Biochemist: What is the target, and where is its site?

Structural biologist: It is a TfoX/Sxy family protein from Chloroflexota, possibly a single domain. The site spans strands and loops, including the C-terminal tail. Every structure and binding outcome here is predicted, and none is measured.

Biochemist: The target sequence is: MAWEKPSQELIDALEAVTPPPPVERRKMFGMPACFVNGYMFAGVFGHTIMLRLPEAEREKLLRNGGEPFAPMGRTMREYVCPPPSLVADRAKLRPWIKKAQAYAESLPPKQPKPRKGVAASRKPPRP

The starting binder, a nanobody numbered sequentially along its chain, is: QVQLVESGGGLVQPGGSLRLSCAASGFLLRLYYNSWVRQAPGEGFEWVSSISGDGNIQDGDSAKGRFTTSRDDAKNTLYLQMSNLQPEDTGVYYCATTDDEGPPFLFDSWGQGTQVTVSS

Modelled complex:
């Protein structure tokens, strides 16, 4: 799957619903994303947005026209893409962004990124 | 200090070959998801290929059949062997890494890139 350049409208839509600090904004190769406590919880990919959510909330979106998030053939089980109608409506999207933030905040503290020498001795366990 | 340094780019004729290298320091590549990404002049980024920490390789459409990604864990270096290069392969090639638990295209670190130019 090739990367598609996101529209400025989609970038602006995510930006408009991005919560304030402690949420961090990052932009990686033209695709903005939201982080909290080192966890990504929302972002732009191609022509849509992905959210990291608990299973019950992901199932709600999937039943209502959302789709699984599987970039480059790798299914990201904790992520979901909301339906286009929800992505286009900031007032409806904003509560879902807040749910994604809360989920990320509930996760165990993320280990700091490894540095020279330390990385060799400190790889976190895989789930 | 975390650093990724790409090298091996250059000018080649159509049908030619190049081997790109990405040397990592400050962390081990095998603990992360590693990718090659490219950008043609005036265009967006295109995913080329990736290798997971466990060695599983995924190729984008542009790479299938022509490019081979590999990693030398002893040298902590990522490679891209490119063959049968065409003018549309011209661009700046970056290596990038992300946490194994995150989306493979939202990179935490990337280098400054190496230029590949394919022209007659």
């Amino acid at each position: 799957m090739a990367w598609e350049k996101p529209s400025q409208e989609l970038i602006d839509a995510l930006e408009a619903v991005t919560p304030p600090p402690p949420v961090e904004r990052r932009k990686m190769f033209g695709m903005p994303a939201c982080f909290v406590n080192g966890y990504m919880f929302a972002g732009v990919f191609g022509h849509t947005i992905m959210l990291r959510l608990p299973e019950a909330e992901r199932e709600k979106l999937l039943r209502n026209g959302g789709e699984p998030f599987a970039p480059m053939g790798r299914t990201m089980r904790e992520y979901v893409c909301p339906p286009p109608s929800l992505v286009a409506d900031r007032a409806k999207l904003r509560p879902w962004i807040k749910k994604a933030q809360a989920y990320a905040e509930s996760l165990p503290p993320k280990q700091p990124k490894p540095r020279k020498g330390v990385a060799a001795s400190r790889k976190p366990p895989r789930p | 200090q975390v650093q990724l340094v790409e090298s091996g780019g250059g000018l080649v004729q159509p049908g030619g070959s190049l081997r790109l290298s990405c040397a990592a320091s400050g962390f081990l590549l095998r603990l992360y998801y590693n990718s090659w990404v490219r950008q043609a002049p005036g265009e967006g980024f295109e995913w080329v290929s990736s290798i997971s920490g466990d060695g599983n390789i995924q190729d984008g459409d542009s790479a299938k059949g022509r490019f081979t990604t590999s990693r030398d864990d002893a040298k902590n270096t990522l490679y891209l062997q490119m063959s049968n290069l065409q003018p549309e392969d011209t661009g700046v090639y970056y290596c990038a890494t992300t946490d194994d638990e995150g989306p493979p295209f939202l990179f935490d670190s990337w280098g400054q890139g190496t230029q590949v130019t394919v022209s007659s």

Do the binder changes L31F in CDR1 and D54N in CDR2 make the association less stable?

Structural biologist: No, predicted stability is about the same. Neither version settles reliably on the target, so there are no contacts to interpret. The starting design remains the current lead.

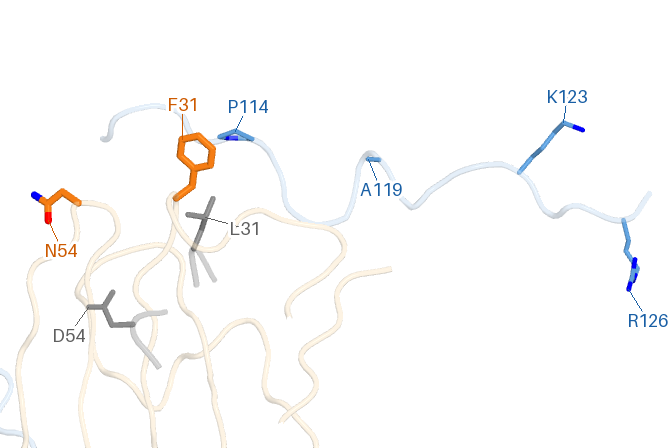
L31F and D54N with target Pro114, Ala119, Lys123 and Arg126, showing old side chains in gray, new ones in orange and target residues in blue. Only one of the repeated predictions is pictured each time, with dashes for its possible hydrogen bonds; the text counts only contacts that most of the models share.

Biochemist: Does binding survive G26S in CDR1 and D100L in CDR3 intact?

Structural biologist: The prediction is essentially unchanged, so the current lead stays. Ser26 finds no consistent partner, and a backbone hydrogen bond from Leu100 to target Arg74 brings no evident benefit.

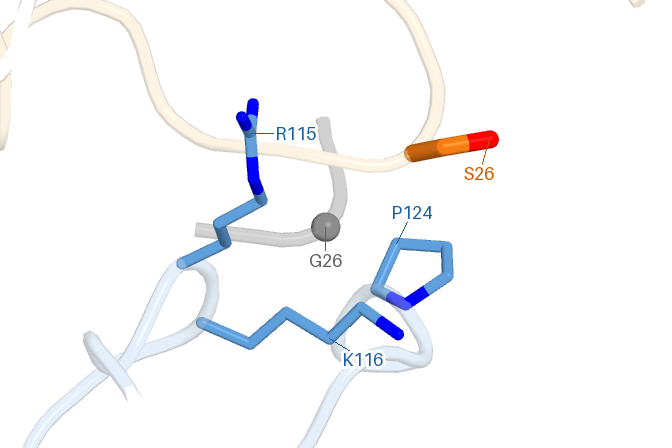
G26S with target Arg115, Lys116 and Pro124.

Biochemist: Does the variant with D99N and F105R in CDR3 outperform the current lead?

Structural biologist: No, they are predicted to perform alike. The binder's placement remains uncertain, and neither change is kept.

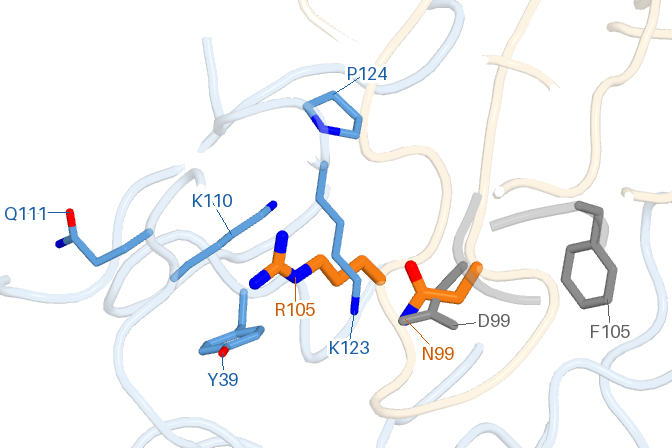
F105R and D99N with target Tyr39, Lys110 and Gln111, the old binder overlaid on the new pose.

Biochemist: What consequence do L28R in CDR1 and D54E have for binding?

Structural biologist: Essentially none is predicted. Adding a positive charge and lengthening an acidic side chain still give no dependable arrangement, so both are dropped.

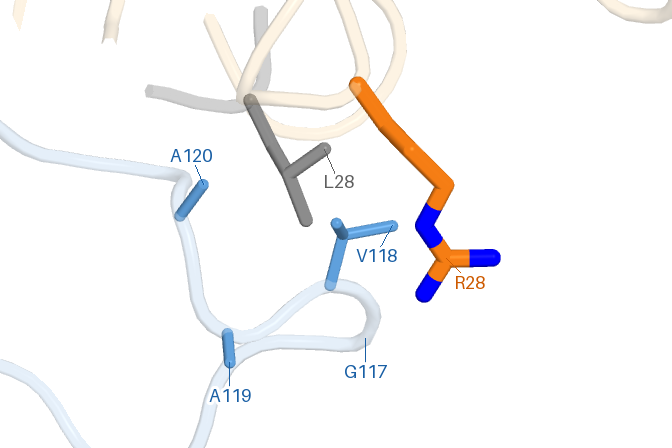
L28R with target Gly117, Val118, Ala119 and Ala120.

Biochemist: Do G26D and L31H destabilize the association?

Structural biologist: No, computed stability is about the same. Asp26 grazes target Arg115 and Lys116, while His31 rests against target Pro114 and makes a backbone hydrogen bond to Lys113. Despite these tail contacts, the starting design stays.

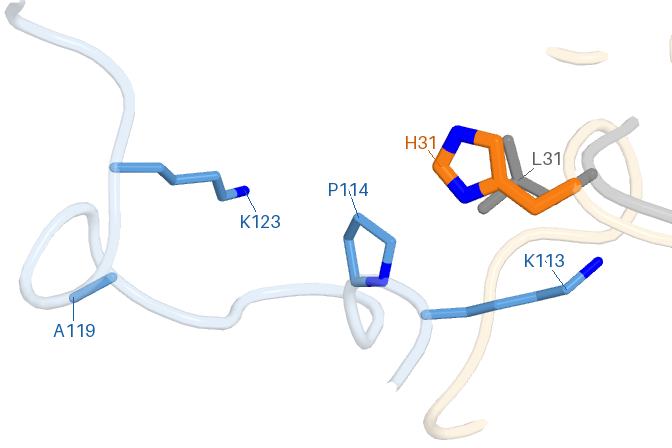
L31H with target Lys113, Pro114, Ala119 and Lys123.

Biochemist: Does binding hold up under L31D plus G102D, P103E and F105I in CDR3?

Structural biologist: Yes, and it is predicted to improve greatly. Where the start has no reliable placement, Ile105 now nestles among target Trp3, Met31, Phe45, Phe69, Pro71, Met72 and Met76, greasy surroundings that suit a branched hydrocarbon. Glu103 forms a salt bridge with target Arg52, lies against Met76 and Tyr79, and hydrogen-bonds to that tyrosine. Asp102 only brushes target Met76, and Asp31 has no steady partner.

Ile105 and Glu103 look like the main contributors, but this step isolates neither. All four changes enter the current lead.

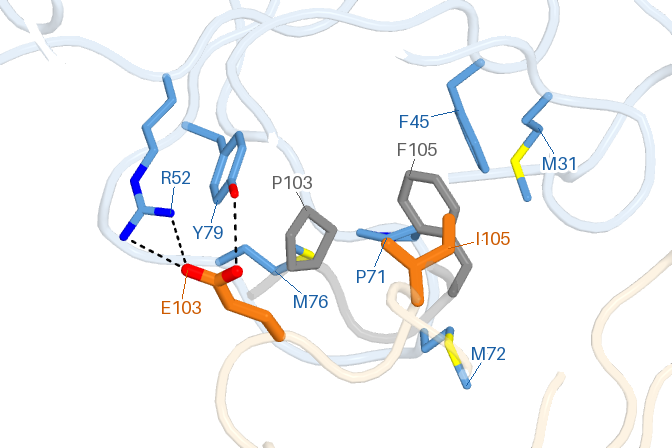
F105I and P103E with target Met31, Phe45, Arg52, Met72, Met76 and Tyr79.

Biochemist: Does the variant with D54S and the CDR3 change L106I outperform that design?

Structural biologist: Yes, it is predicted to bind better, and it becomes the current lead. Position 54 has no steady target contact before or after. Ile106 keeps leucine's packing against target Phe35 and Met40 but gives up Met28, while Glu103 gains a salt bridge with target Lys110. Branching nearer the backbone may seat the loop better, though an indirect effect of Ser54 is also possible.

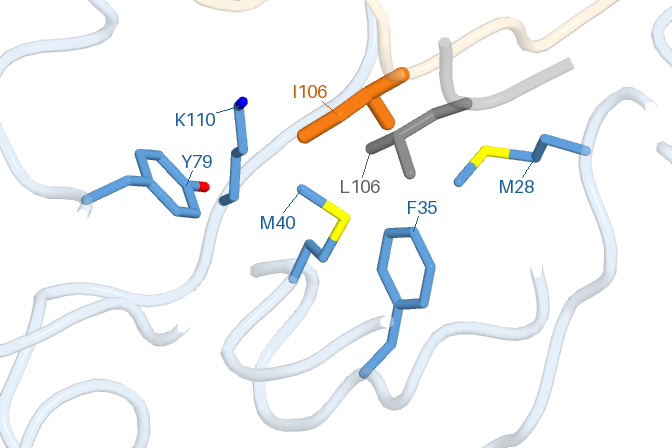
L106I with target Met28, Phe35, Met40, Tyr79 and Lys110.

Biochemist: What do D31F, D99Y, D102S and I106F do to binding?

Structural biologist: Predicted binding becomes much weaker. Phe31 and Tyr99 pack along the target's tail, but Ser102 trades a salt bridge with target Arg74 for a backbone hydrogen bond to Tyr79. Phe106 leaves target Phe35 and reaches Met28, Ala33 and Met50. The binder shifts, and its Val2 and Tyr32 lose their packing on target Arg115. Lost charge and added bulk could both matter, and none of this is kept.

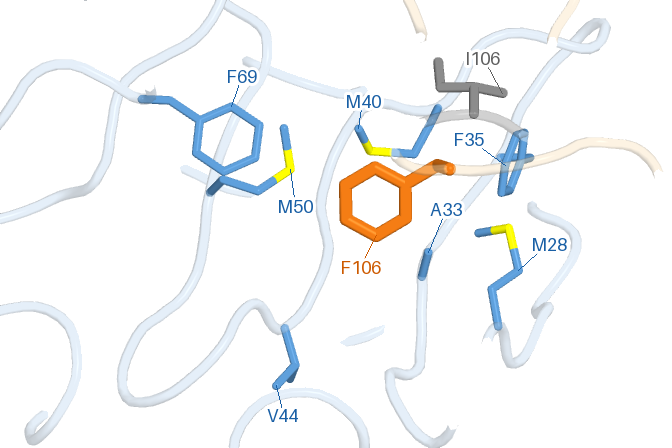
I106F with target Met28, Ala33, Phe35, Met40 and Met50.

Biochemist: Do Y32D in CDR1 and D99Y, P104E and F107M in CDR3 make the association less stable?

Structural biologist: Yes, far less stable in the prediction, so the current lead stands. In that lead, Tyr32 and Asp99 hold the target's tail, Pro104 lies against target Met72 and Met76, and Phe107 meets target Trp3, Phe29 and Met72. The variant cannot be placed with confidence. Losing those rings plausibly undermines the packing, but there are no new contacts to confirm it.

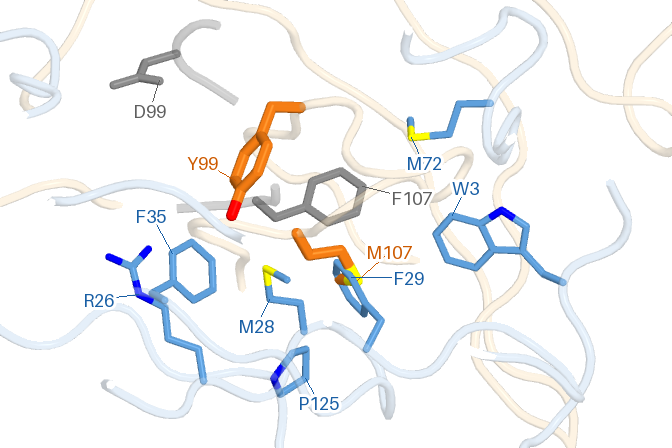
F107M and D99Y with target Trp3, Phe29 and Met72, the variant overlaid on the earlier design's pose.

Biochemist: Does binding come through N34L in CDR1, D102E, E103P and I106F intact?

Structural biologist: No, it is predicted to weaken sharply, and the changes are discarded. Position 34 makes no steady contact either way. Glu102 keeps the charge but loses the salt bridge to target Arg74. Pro103 touches that arginine but cannot replace glutamate's bonds to target Arg52, Lys110 and Tyr79. Phe106 again leaves target Phe35, and the binder moves. The broken charge pairs probably contribute.

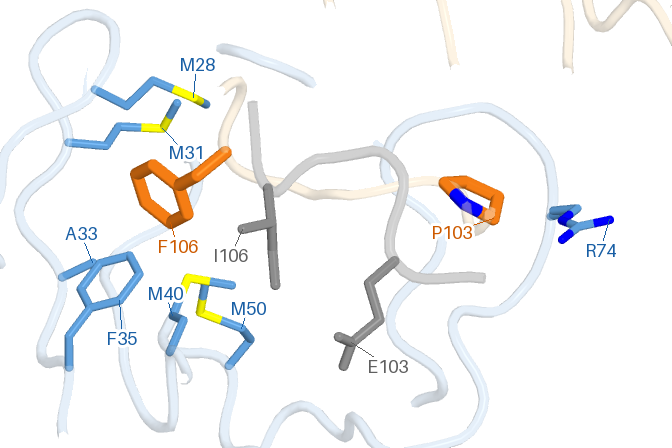
I106F and E103P with target Met28, Phe35, Met40, Met50 and Arg74.

Biochemist: Does the variant with I105F and I106L bind better than the current lead?

Structural biologist: No, it is predicted to underperform badly, so both isoleucines stay. Phe105 picks up target Met40 and Tyr79 but loses Trp3, Met31, Phe45 and Met72, while Leu106 exchanges target Phe35 for Met28. These restored starting residues are hydrophobic too, which suggests that shape matters here as well as greasiness.

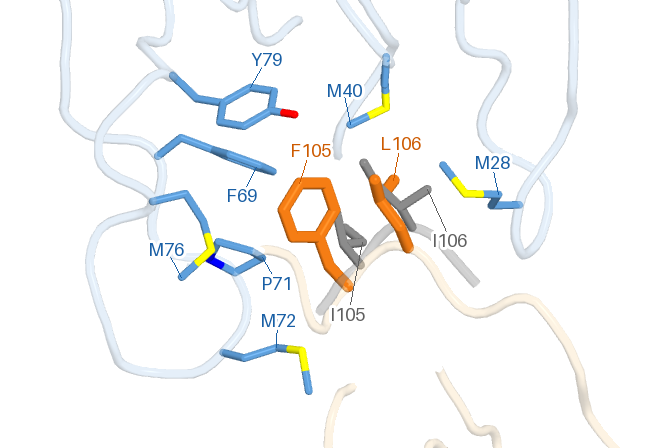
I105F and I106L with target Met28, Met40, Phe69, Met72 and Tyr79.

Biochemist: What consequence do Y32L and the CDR3 change E101Q have?

Structural biologist: Modelled binding becomes much weaker, and neither is kept. Tyr32 packs against target Lys113 and Arg115 and hydrogen-bonds to the latter, whereas Leu32 has no lasting contact. Gln101 only skims target Arg74, where Glu101 makes a backbone hydrogen bond. The binder shifts, and new salt bridges from its Asp99 and Asp108 to target Lys113 apparently fail to compensate.

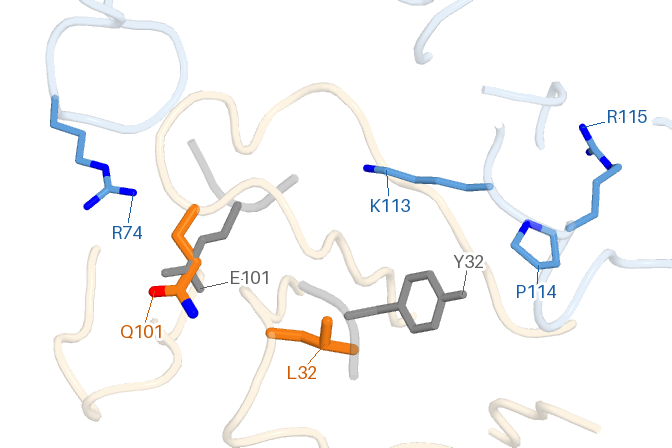
Y32L and E101Q with target Arg74, Lys113, Pro114 and Arg115.

Biochemist: Is the association less stable with D31F and I106H?

Structural biologist: Yes, computed stability falls a long way, so the current lead stays. Phe31 retains the backbone hydrogen bond to target Lys113 and adds packing on Pro114. His106 keeps target Phe35 but swaps Met40 for Met28. The binder repositions, losing packing on target Arg115 and Gly73. A polar ring may suit the methionine-rich patch poorly, though Phe31 could share the blame.

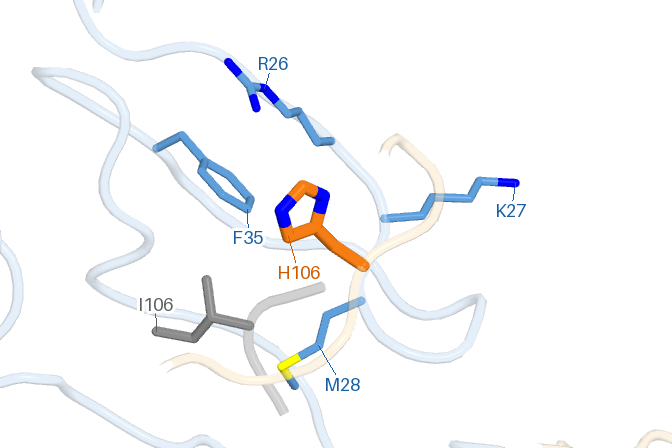
I106H with target Arg26, Lys27, Met28 and Phe35, the old binder overlaid on the new pose.

Biochemist: Does binding survive Y32F and F107L intact?

Structural biologist: No, it is expected to weaken greatly, and both are dropped. Phe32 lacks tyrosine's hydroxyl and loses its hold on target Lys113 and Arg115, suggesting that a ring alone is insufficient. Leu107 keeps target Phe29 but no longer reaches Trp3 or Met72. Binder Val37 also loses target Trp3, and binder Tyr94 and Ala96 lose target Phe29.

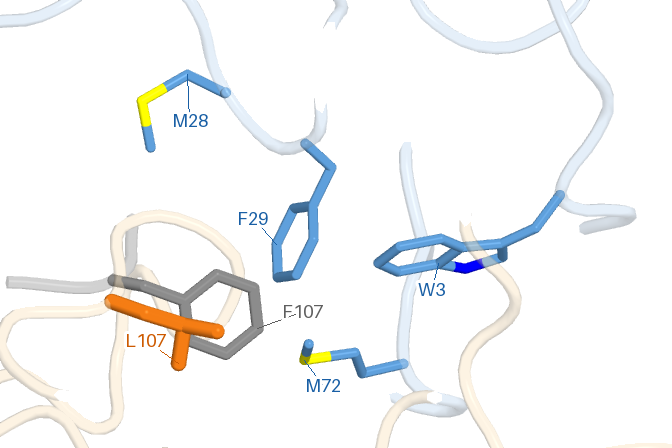
F107L with target Trp3, Met28, Phe29 and Met72.

Biochemist: Does the variant with P104S and I106N outperform the current lead?

Structural biologist: No, its predicted binding is far worse, so it is set aside. Ser104 keeps target Met72 but loses Met76. Asn106 still meets target Phe35 and Met40, now with a polar amide against nonpolar groups. The binder shifts, and its Val2, Asp31 and Tyr32 lose tail contacts. A more flexible loop and the cost of burying an amide are plausible causes.

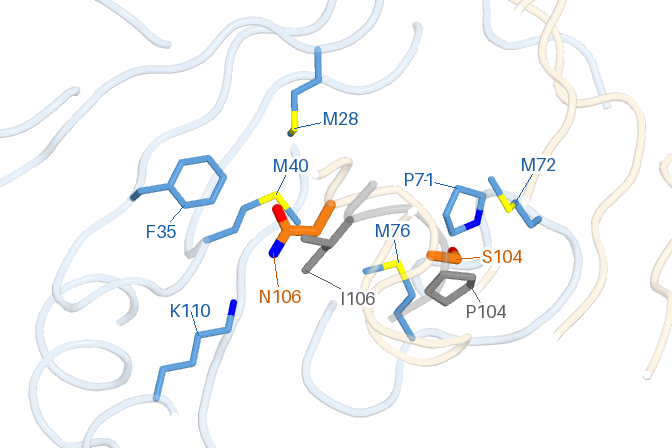
I106N and P104S with target Phe35, Met40, Met72 and Met76.

Biochemist: Which design is best overall?

Structural biologist: The one carrying L31D, D54S, G102D, P103E, F105I and L106I. It has a confidently modelled interface and is predicted to bind far better than the start.

Its sequence is: QVQLVESGGGLVQPGGSLRLSCAASGFLLRDYYNSWVRQAPGEGFEWVSSISGSGNIQDGDSAKGRFTTSRDDAKNTLYLQMSNLQPEDTGVYYCATTDDEDEPIIFDSWGQGTQVTVSS

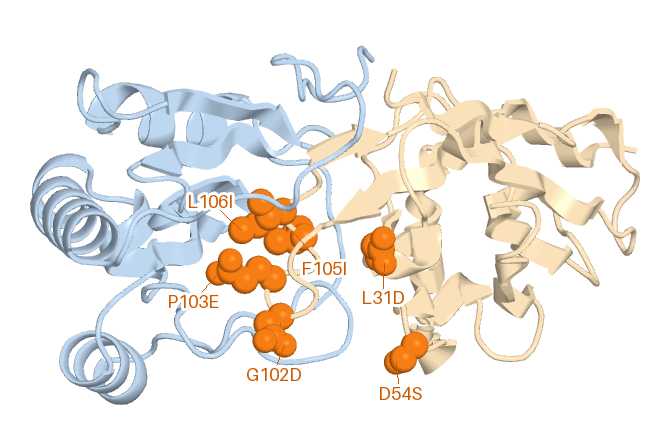
The whole final complex, with the target pale blue, the binder pale orange and side chains that differ from the start as orange spheres.

Biochemist: So what does this target want from a binder?

Structural biologist: The predictions favor a CDR3 with a hydrophobic stretch flanked by acids. Pro104, Ile105, Ile106 and Phe107 fit the target's methionines and aromatic rings, while framework Val37, Phe45, Trp47, Tyr94 and Trp110 gather around target Trp3 and Phe29.

Around that core, binder acids pair with target bases: Asp100 with Lys110, Asp102 with Arg74, Glu103 with Arg52 and Lys110, and Asp108 with Arg115. In CDR1, tyrosine at 32 offers the target's tail both packing and a hydrogen bond.

The predictions disfavor variants that put phenylalanine at 105, put aromatic or polar side chains at 106, remove the rings at 32, 104 or 107, or disturb the acids at 102 and 103. Because every step combines changes, these individual preferences remain inferences.